A leucine sits in a loop between a phenylalanine and a proline, and in the starting model several side chains of a nanobody gather around it. It belongs to the target, a DUF7683 domain-containing protein from Flavobacterium.

The target sequence: MPYKRNNIVKIVTYIQESEYSNDLINREINCSHIPITILRTIFNNVGDDYEMFLPYEINLEKSITLNSFMNPPIMFDFSKYEYALQRYGDYEAI

The starting binder, a 119-residue nanobody: QVQLVESGGGLVQAGGSLRLSCAASGSIFRILSIGWYRQAPGKQRELVAAILFDDKLVYADSVKGRFTISRDNAKNTVYLQMNSLKPGDTAVYYCNLNIKRDGRAIRYWGQGTQVTVSS

Predicted starting complex, target first:
């Protein structure tokens, strides 16, 4: 039997809106239609995280660019929430 | 839930070293990533280094070759060894833990530890 590796079955991309004071997610906005190649141009400090599986904070400038790919546009409220881009997926547990 | 506590920050001269620790407690399973971010005044919080779910190490370009991330066998503590520090490394350093729970990525942040590098 071939050596089995952890494989990601499905990758999703969300913008997570969360409260500044805790870890609670207020909502998640699906943006899985945005290609990873576009996301890597929007976020300039990804280092060796080529698949962007780490959380990436979204500031006003990035929110404007991300919104150009959204229909309907996202109503960001930076006075109340922080936002992060999060990509993740399931993989087989070892 | 989960709590993250950073320690090891302080004031150091340029060229010096510091070692940060992040102790994690609570219900920790299905780790997506654990690592360090930093934020200087007036700037967005940025990645420094992380350990991904497959044990791959990730570094920001600005710290590569100077910083080393590691964790102990218990996987409840992550470390950041910072060598050849520069004034530009001055920031509050935050520990970050991402876990997969109930089909979602859940992020936890520590309260931060100040690192100040004087010239």
């Amino acid at each position: 039997m071939p050596y089995k590796r952890n494989n990601i079955v499905k990758i999703v991309t969300y913008i997570q809106e969360s409260e500044y004071s805790n870890d609670l997610i207020n909502r998640e906005i699906n943006c899985s239609h945005i290609p990873i190649t576009i996301l890597r141009t929007i976020f300039n400090n990804v280092g060796d995280d080529y698949e962007m599986f780490l959380p990436y904070e979204i500031n006003l400038e990035k929110s404007i660019t991300l919104n150009s790919f959204m229909n309907p546009p996202i109503m960001f409220d930076f006075s109340k929430y922080e936002y992060a881009l999060q990509r993740y997926g399931d993989y087989e547990a070892i | 839930q989960v709590q993250l506590v950073e320690s090891g920050g302080g004031l150091v001269q340029a060229g010096g070293s510091l070692r940060l620790s992040c102790a994690a407690s609570g219900s920790i399973f299905r780790i997506l990533s654990i690592g360090w971010y930093r934020q200087a005044p007036g700037k967005q919080r940025e990645l420094v280094a992380a350990i991904l779910f497959d044990d791959k190490l990730v570094y920001a370009d600005s710290v590569k070759g100077r910083f080393t991330i590691s964790r102990d066998n218990a996987k409840n503590t992550v470390y950041l060894q910072m060598n050849s520090l520069k004034p530009g490394d001055t920031a509050v350093y935050y520990c970050n833990l991402n876990i997969k729970r109930d089909g979602r990525a859940i992020r936890y942040w520590g309260q931060g530890t100040q690192v100040t590098v004087s010239s």

Numbering runs sequentially along each chain and follows no antibody scheme, which makes that leucine the target's Leu54. All structures and changes in binding here are computed, and none has been checked by measurement. Each mutant is built on the best design so far, the incumbent, and compared with it.

Can D54W be regarded as beneficial for engaging the target? Yes, it is predicted to be highly beneficial. The binder's Asp54, in CDR2, has no lasting partner, whereas tryptophan lies against the target's Lys4, Arg5, Ile8 and Phe53. Its broad ring probably suits both the hydrophobic residues and the carbon stems of the basic ones, outweighing some lost CDR3 contact with the target's Tyr88. This mutant becomes the incumbent.

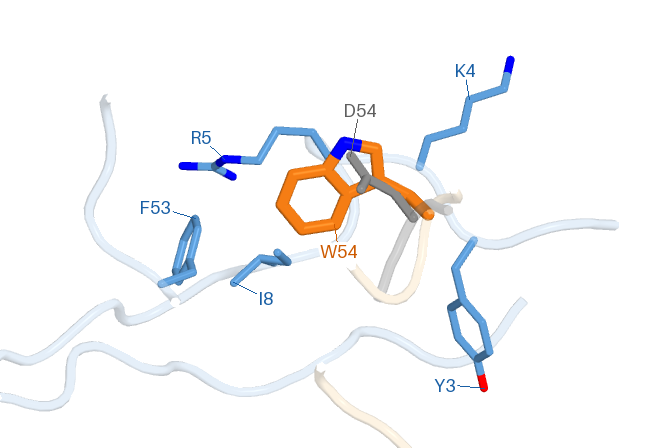
D54W beside the target's Lys4, Arg5, Ile8 and Phe53, with the old side chain gray, the new one orange and target residues blue. Throughout, dashed lines are the polar contacts of just the one model drawn; a bond that most other predictions lack is treated as absent in the text.

After K56H, how well does this binder bind? Probably about as well as before. Lys56 in CDR2 only grazes the target's Asp48, while histidine hydrogen-bonds to that residue's backbone. Elsewhere, the binder's Arg104 loses touch with the target's Ile25. The new bond brings no evident net gain, and the incumbent stays.

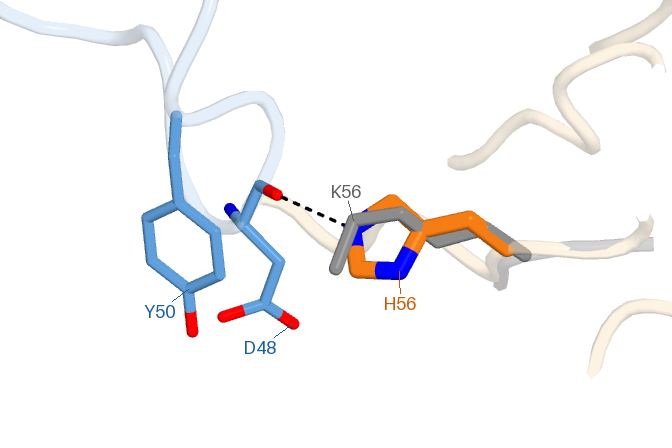
K56H with the target's Asp48 and Tyr50.

Briefly, what does N96W + K100F + R104M do to binding? It impairs it severely, by prediction, leaving no reliable bound structure. All three positions are in CDR3. Asn96 hardly reaches the target's Pro55, but Lys100 and Arg104 form salt bridges with the target's Asp90 and Glu28. Hydrophobic replacements cannot make those pairs, a plausible cause, though the bulk added at 96 could also matter.

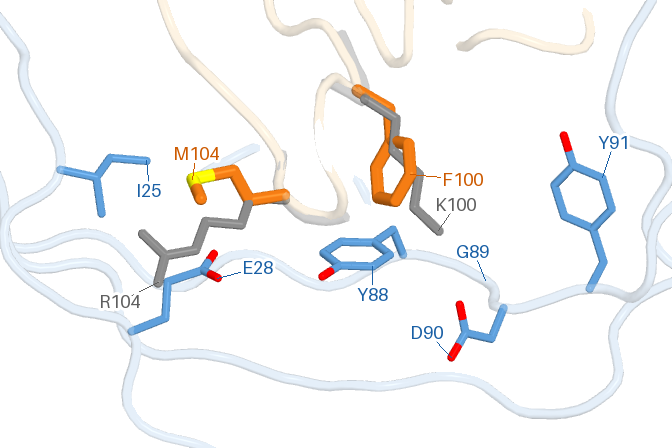
R104M and K100F near the target's Ile25, Glu28, Gly89 and Asp90.

Does L32W + W54E + N98H help or hurt? It hurts in the model. In CDR1, Trp32 trades leucine's contact with the target's Tyr91 for its Phe53 and Tyr88. In CDR3, His98 keeps asparagine's hydrogen bond to the target's Gln86 and adds Tyr88. Glu54, however, holds none of the tryptophan's partners, even with lysine and arginine nearby. That loss is the likeliest cause, although the substitutions are not separated.

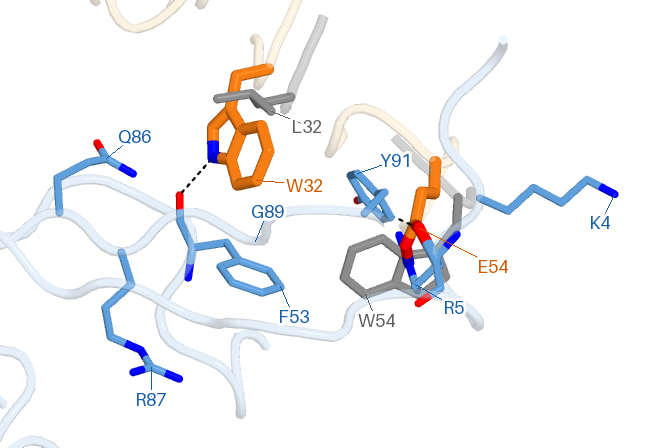
W54E and L32W with the target's Lys4, Arg5, Phe53 and Tyr91.

What is the verdict on L32G + L52N + N98L: tighter, looser or the same? Much looser, the prediction says, with no trustworthy placement on the target. Glycine removes the side chain touching the target's Tyr91, asparagine puts a polar group beside the target's Leu54, and leucine cannot keep the hydrogen bond to the target's Gln86. Any of these could contribute.

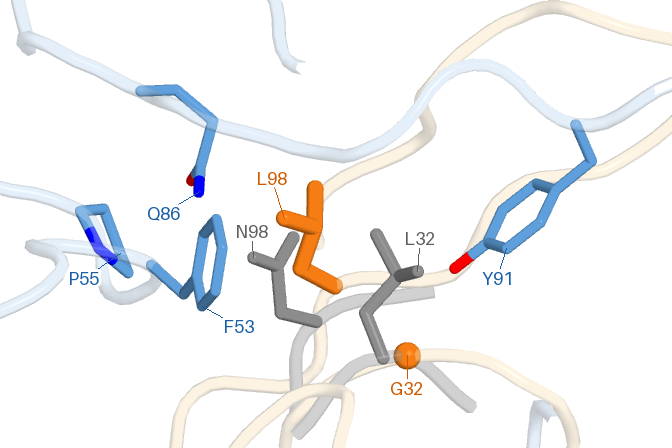
N98L and L32G near the target's Pro55, Gln86 and Tyr91.

If we swap in S33T + K56R + R104L, does the binder hold on any differently? Yes, it is expected to lose hold badly, and no convincing complex emerges. The binder's Ser33 and Lys56 only brush the target, and their replacements are conservative. Arg104 rests against the target's Ile25 and pairs with its Glu28, so losing that charge is a reasonable suspect, though an unproven one.

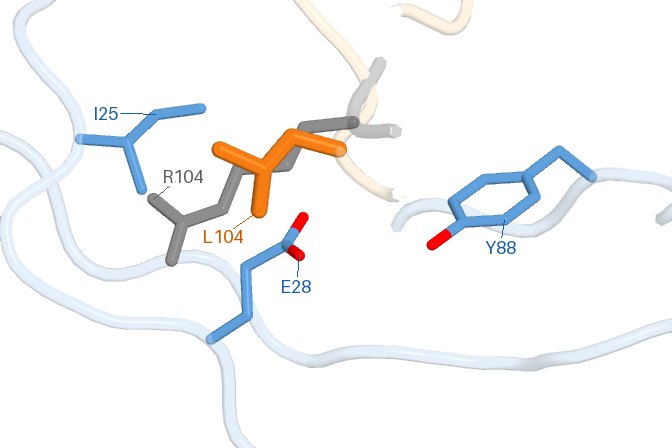
R104L with the target's Ile25, Glu28 and Tyr88.

Does V58R count as beneficial? No, it is predicted to be highly detrimental, and the model cannot settle on a binding position. Val58 in CDR2 nestles against the target's Asp48, Asp49 and Leu54. Arginine might look attractive beside two aspartates, but the spot seems to need a compact hydrophobic group more than a positive charge.

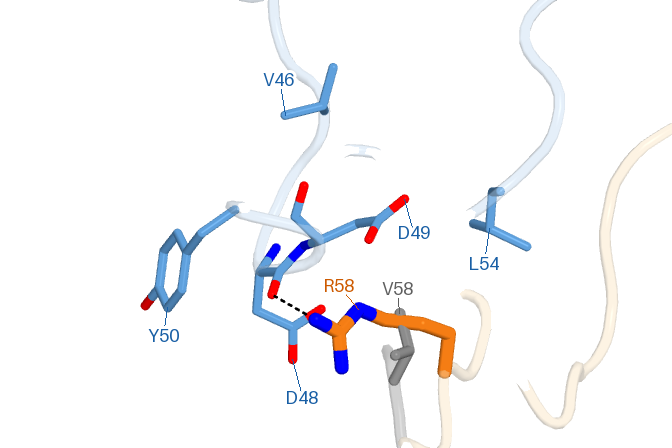
V58R beside the target's Asp48, Asp49 and Leu54.

How well does the binder bind after L52W + W54F + A105L? Probably far less well, with no dependable bound arrangement. The binder's Leu52 touches the target's Leu54, and Ala105 in CDR3 lies against the target's Gln86 and Tyr88, so enlarging either may cause crowding. Phenylalanine also offers less surface than tryptophan at 54. The blame cannot be divided among them.

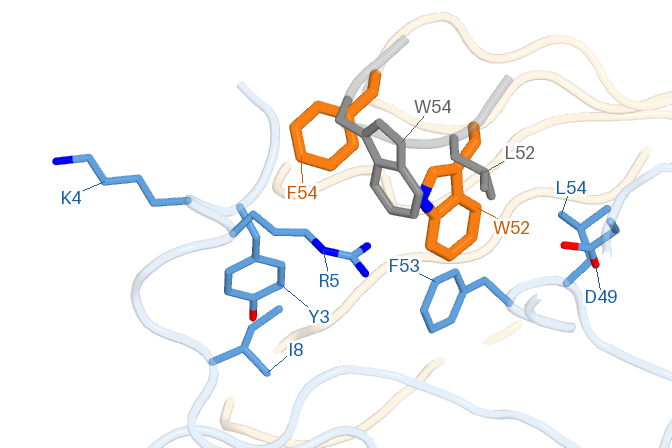
W54F and L52W near the target's Lys4, Arg5, Ile8, Phe53 and Leu54.

In short, how does L52M + F53Y + R104W affect binding? It greatly impairs predicted binding, though a complex still forms in the model. Met52 keeps the target's Leu54 and adds its Phe53. The binder's Tyr53 retains the target's Tyr91 but gives up Tyr3 and Ile8, and neighboring Trp54 loses the target's Lys4 and Ile8. Trp104 still touches the target's Ile25 and Glu28, without the salt bridge. Poorer CDR2 packing and the missing charge may both count.

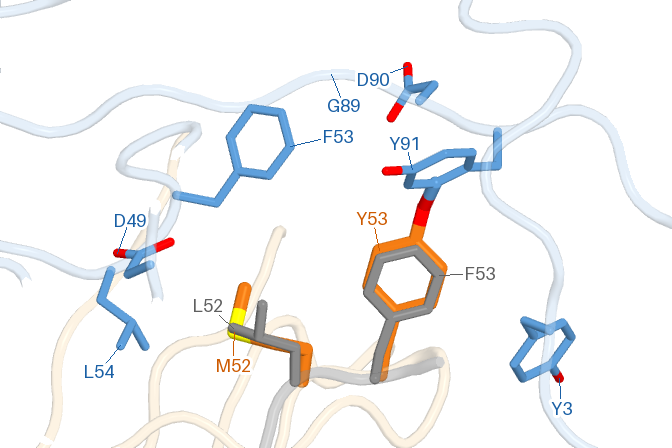
F53Y and L52M with the target's Tyr3, Phe53, Leu54 and Tyr91.

Is Y108E a help or a hindrance? A hindrance, as modelled. Tyr108 in CDR3 has no persistent contact in the incumbent, and glutamate brings a negative charge close to the target's Asp23. The binder shifts, and its framework residues Tyr37 and Gln44 lose their hydrogen bonds to the target's Pro55 backbone and Asn59. Repulsion is the natural reading.

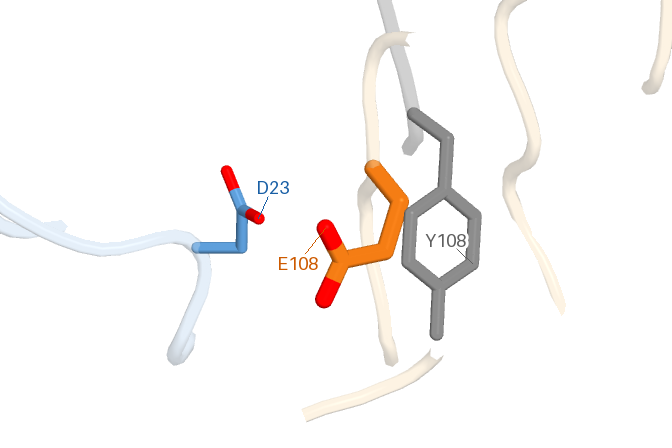
Y108E next to the target's Asp23.

Is binding tighter, looser or unchanged with W54Q? It is predicted to be far looser, with no credible docking. Glutamine replaces the ring that covers the target's Lys4, Arg5, Ile8 and Phe53. Because this substitution comes alone, it supports the idea that the patch needs a large, mostly nonpolar surface, which a neutral amide supplies no better than an acid.

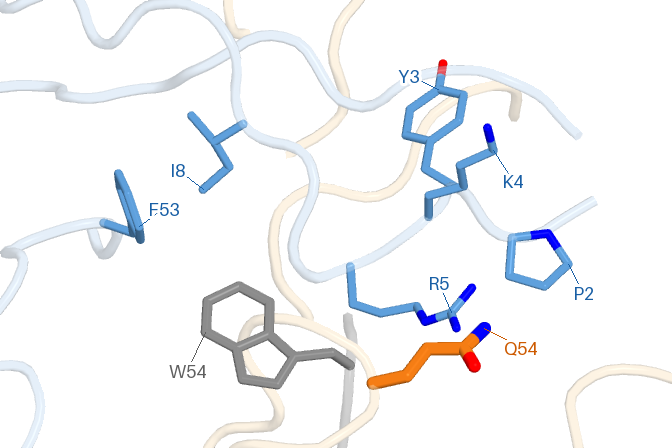
W54Q with the target's Lys4, Arg5, Ile8 and Phe53.

Does swapping in A105T change the binder's hold? Yes, the modelled hold weakens. Like alanine, threonine lies against the target's Gln86 and Tyr88 and bonds through its backbone to Gln16. Nearby, though, the binder's Asn98 loses its hydrogen bond to the target's Gln86, and Arg104 leaves the target's Ile25. The branched side chain may be nudging the rest of CDR3.

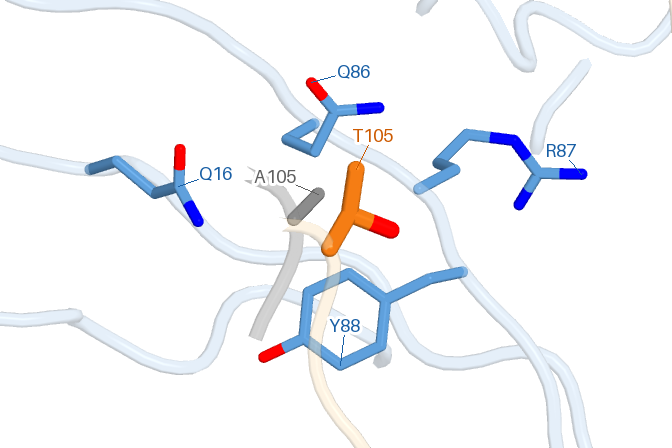
A105T beside the target's Gln16, Gln86 and Tyr88.

Can R107E be considered beneficial? No, the prediction is strongly detrimental, and the binder's placement becomes uncertain. Arg107 in CDR3 hydrogen-bonds to the target's Gln16 and Ser18 while lying across its Pro55. Glutamate is shorter, cannot donate those bonds and adds negative charge against an acidic target, all of which likely work against it.

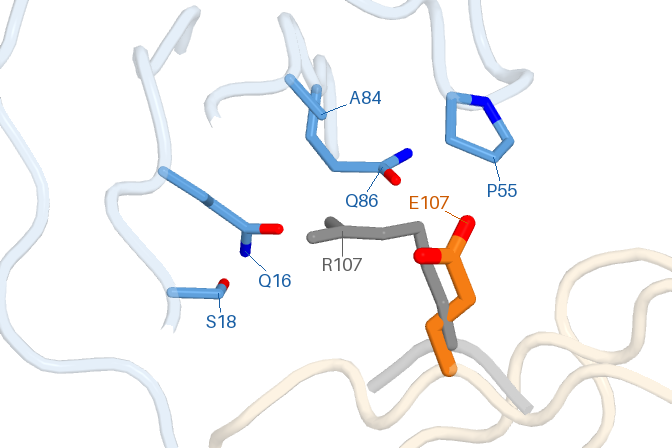
R107E laid onto the earlier design's pose, with the target's Gln16, Ser18 and Pro55.

With F29S, how well does the binder bind? Probably better than before. Neither phenylalanine nor serine at this CDR1 position keeps any contact with the target. The adjacent Arg30 does gain one with the target's Tyr91, so the loop may settle differently, but the contacts offer no firm explanation. This mutant is the new incumbent.

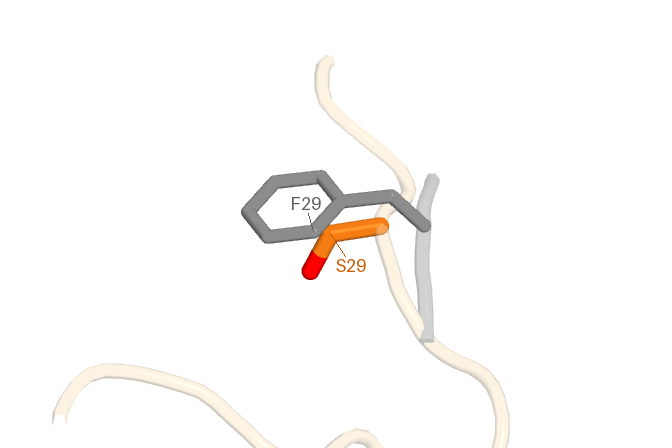
F29S, with no target residue close enough to be drawn.

Briefly, what does F53W + V58I + Y108K mean for binding? It improves it, by prediction. The binder's Trp53 exchanges contacts with the target's Tyr3 and Ile8 for the target's Phe53, and hydrogen-bonds to its Tyr91. Ile58 keeps all of valine's partners. Lys108 forms a salt bridge with the target's Asp23, complementing the charge that apparently repels glutamate. Meanwhile, the binder's Trp54 lets go of the target's Ile8. No substitution can be credited alone, and all three pass into the new incumbent.

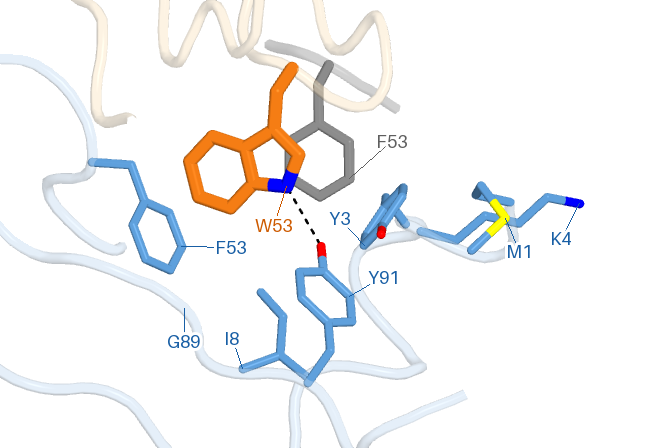
F53W among the target's Tyr3, Ile8, Phe53 and Tyr91.

Does N98W help or hurt? It is predicted to hurt a great deal. Asn98 now touches the target's Pro55, and tryptophan extends that contact to Gln16 and Gln86. But the binder's Lys100 loses the target's Glu28 and Tyr88, and Arg104 loses the target's Leu24. The large ring seems to win its contacts by displacing the rest of CDR3.

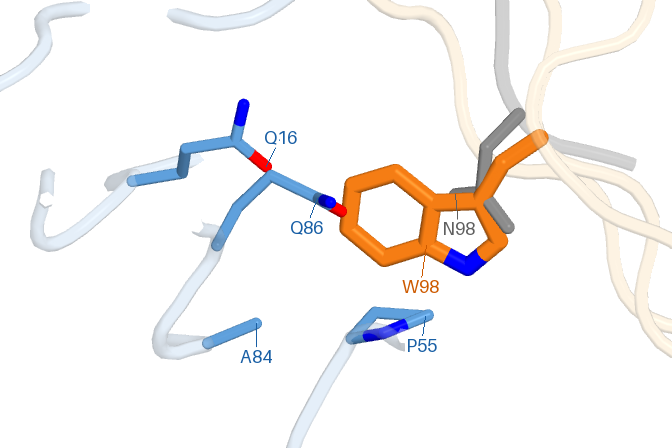
N98W with the target's Gln16, Pro55 and Gln86.

And the verdict on I58H: tighter, looser or the same? Looser, as computed. Histidine keeps the target's Leu54 but loses isoleucine's contacts with Asp48 and Asp49. The binder shifts, breaking framework hydrogen bonds from Tyr37 and Glu46 to the target's Pro55 backbone and Asn45. As with arginine, a larger and more polar side chain appears to fit poorly here.

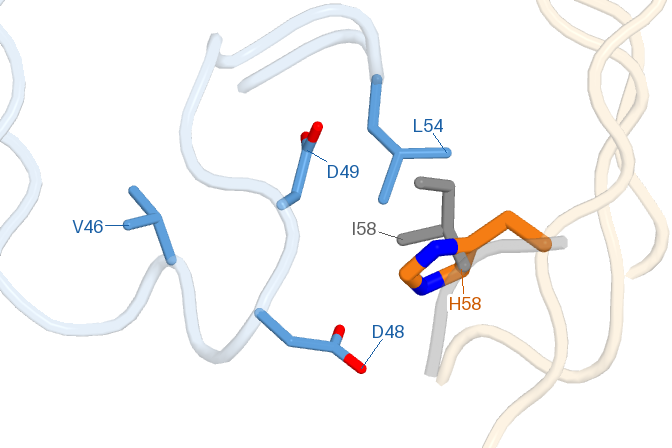
I58H beside the target's Asp48, Asp49 and Leu54.

The best design overall carries F29S + F53W + D54W + V58I + Y108K. It is predicted to bind far better than the start, with a confidently modelled interface.

Its sequence: QVQLVESGGGLVQAGGSLRLSCAASGSISRILSIGWYRQAPGKQRELVAAILWWDKLIYADSVKGRFTISRDNAKNTVYLQMNSLKPGDTAVYYCNLNIKRDGRAIRKWGQGTQVTVSS

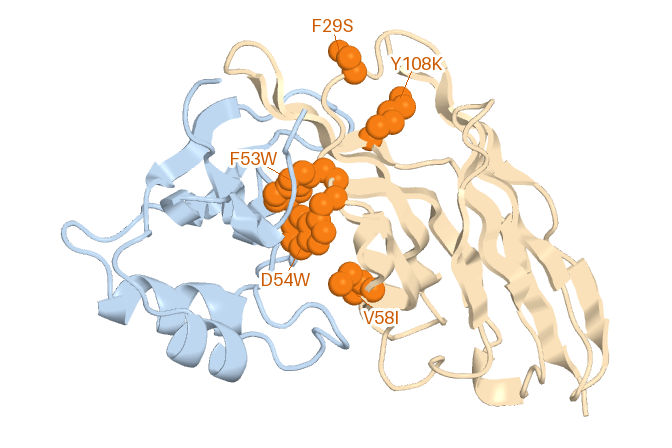
The final complex, with the target pale blue, the binder pale orange and side chains that differ from the start as orange spheres.

What does this target want from a binder? The predictions most clearly favor tryptophan at binder position 54, against the target's Lys4, Arg5 and Phe53. They also favor a hydrophobic collar around the target's Leu54, made from the binder's Leu47, Ala50, Leu52 and a valine or isoleucine at 58. Tryptophan at 53 belongs to the best combination, and serine at 29 helps for unclear reasons.

In CDR3, the favored design keeps Arg107 by the target's Gln16 and Pro55, with Lys100 and Lys108 facing the target's Glu28 and Asp23. Every mutant lacking Arg104 fares badly, though always alongside other substitutions. The predictions argue against polar replacements at 54 or 58, acids at 107 or 108, and extra bulk at 98 or 105, where a larger side chain can keep or add contacts while its neighbors lose theirs.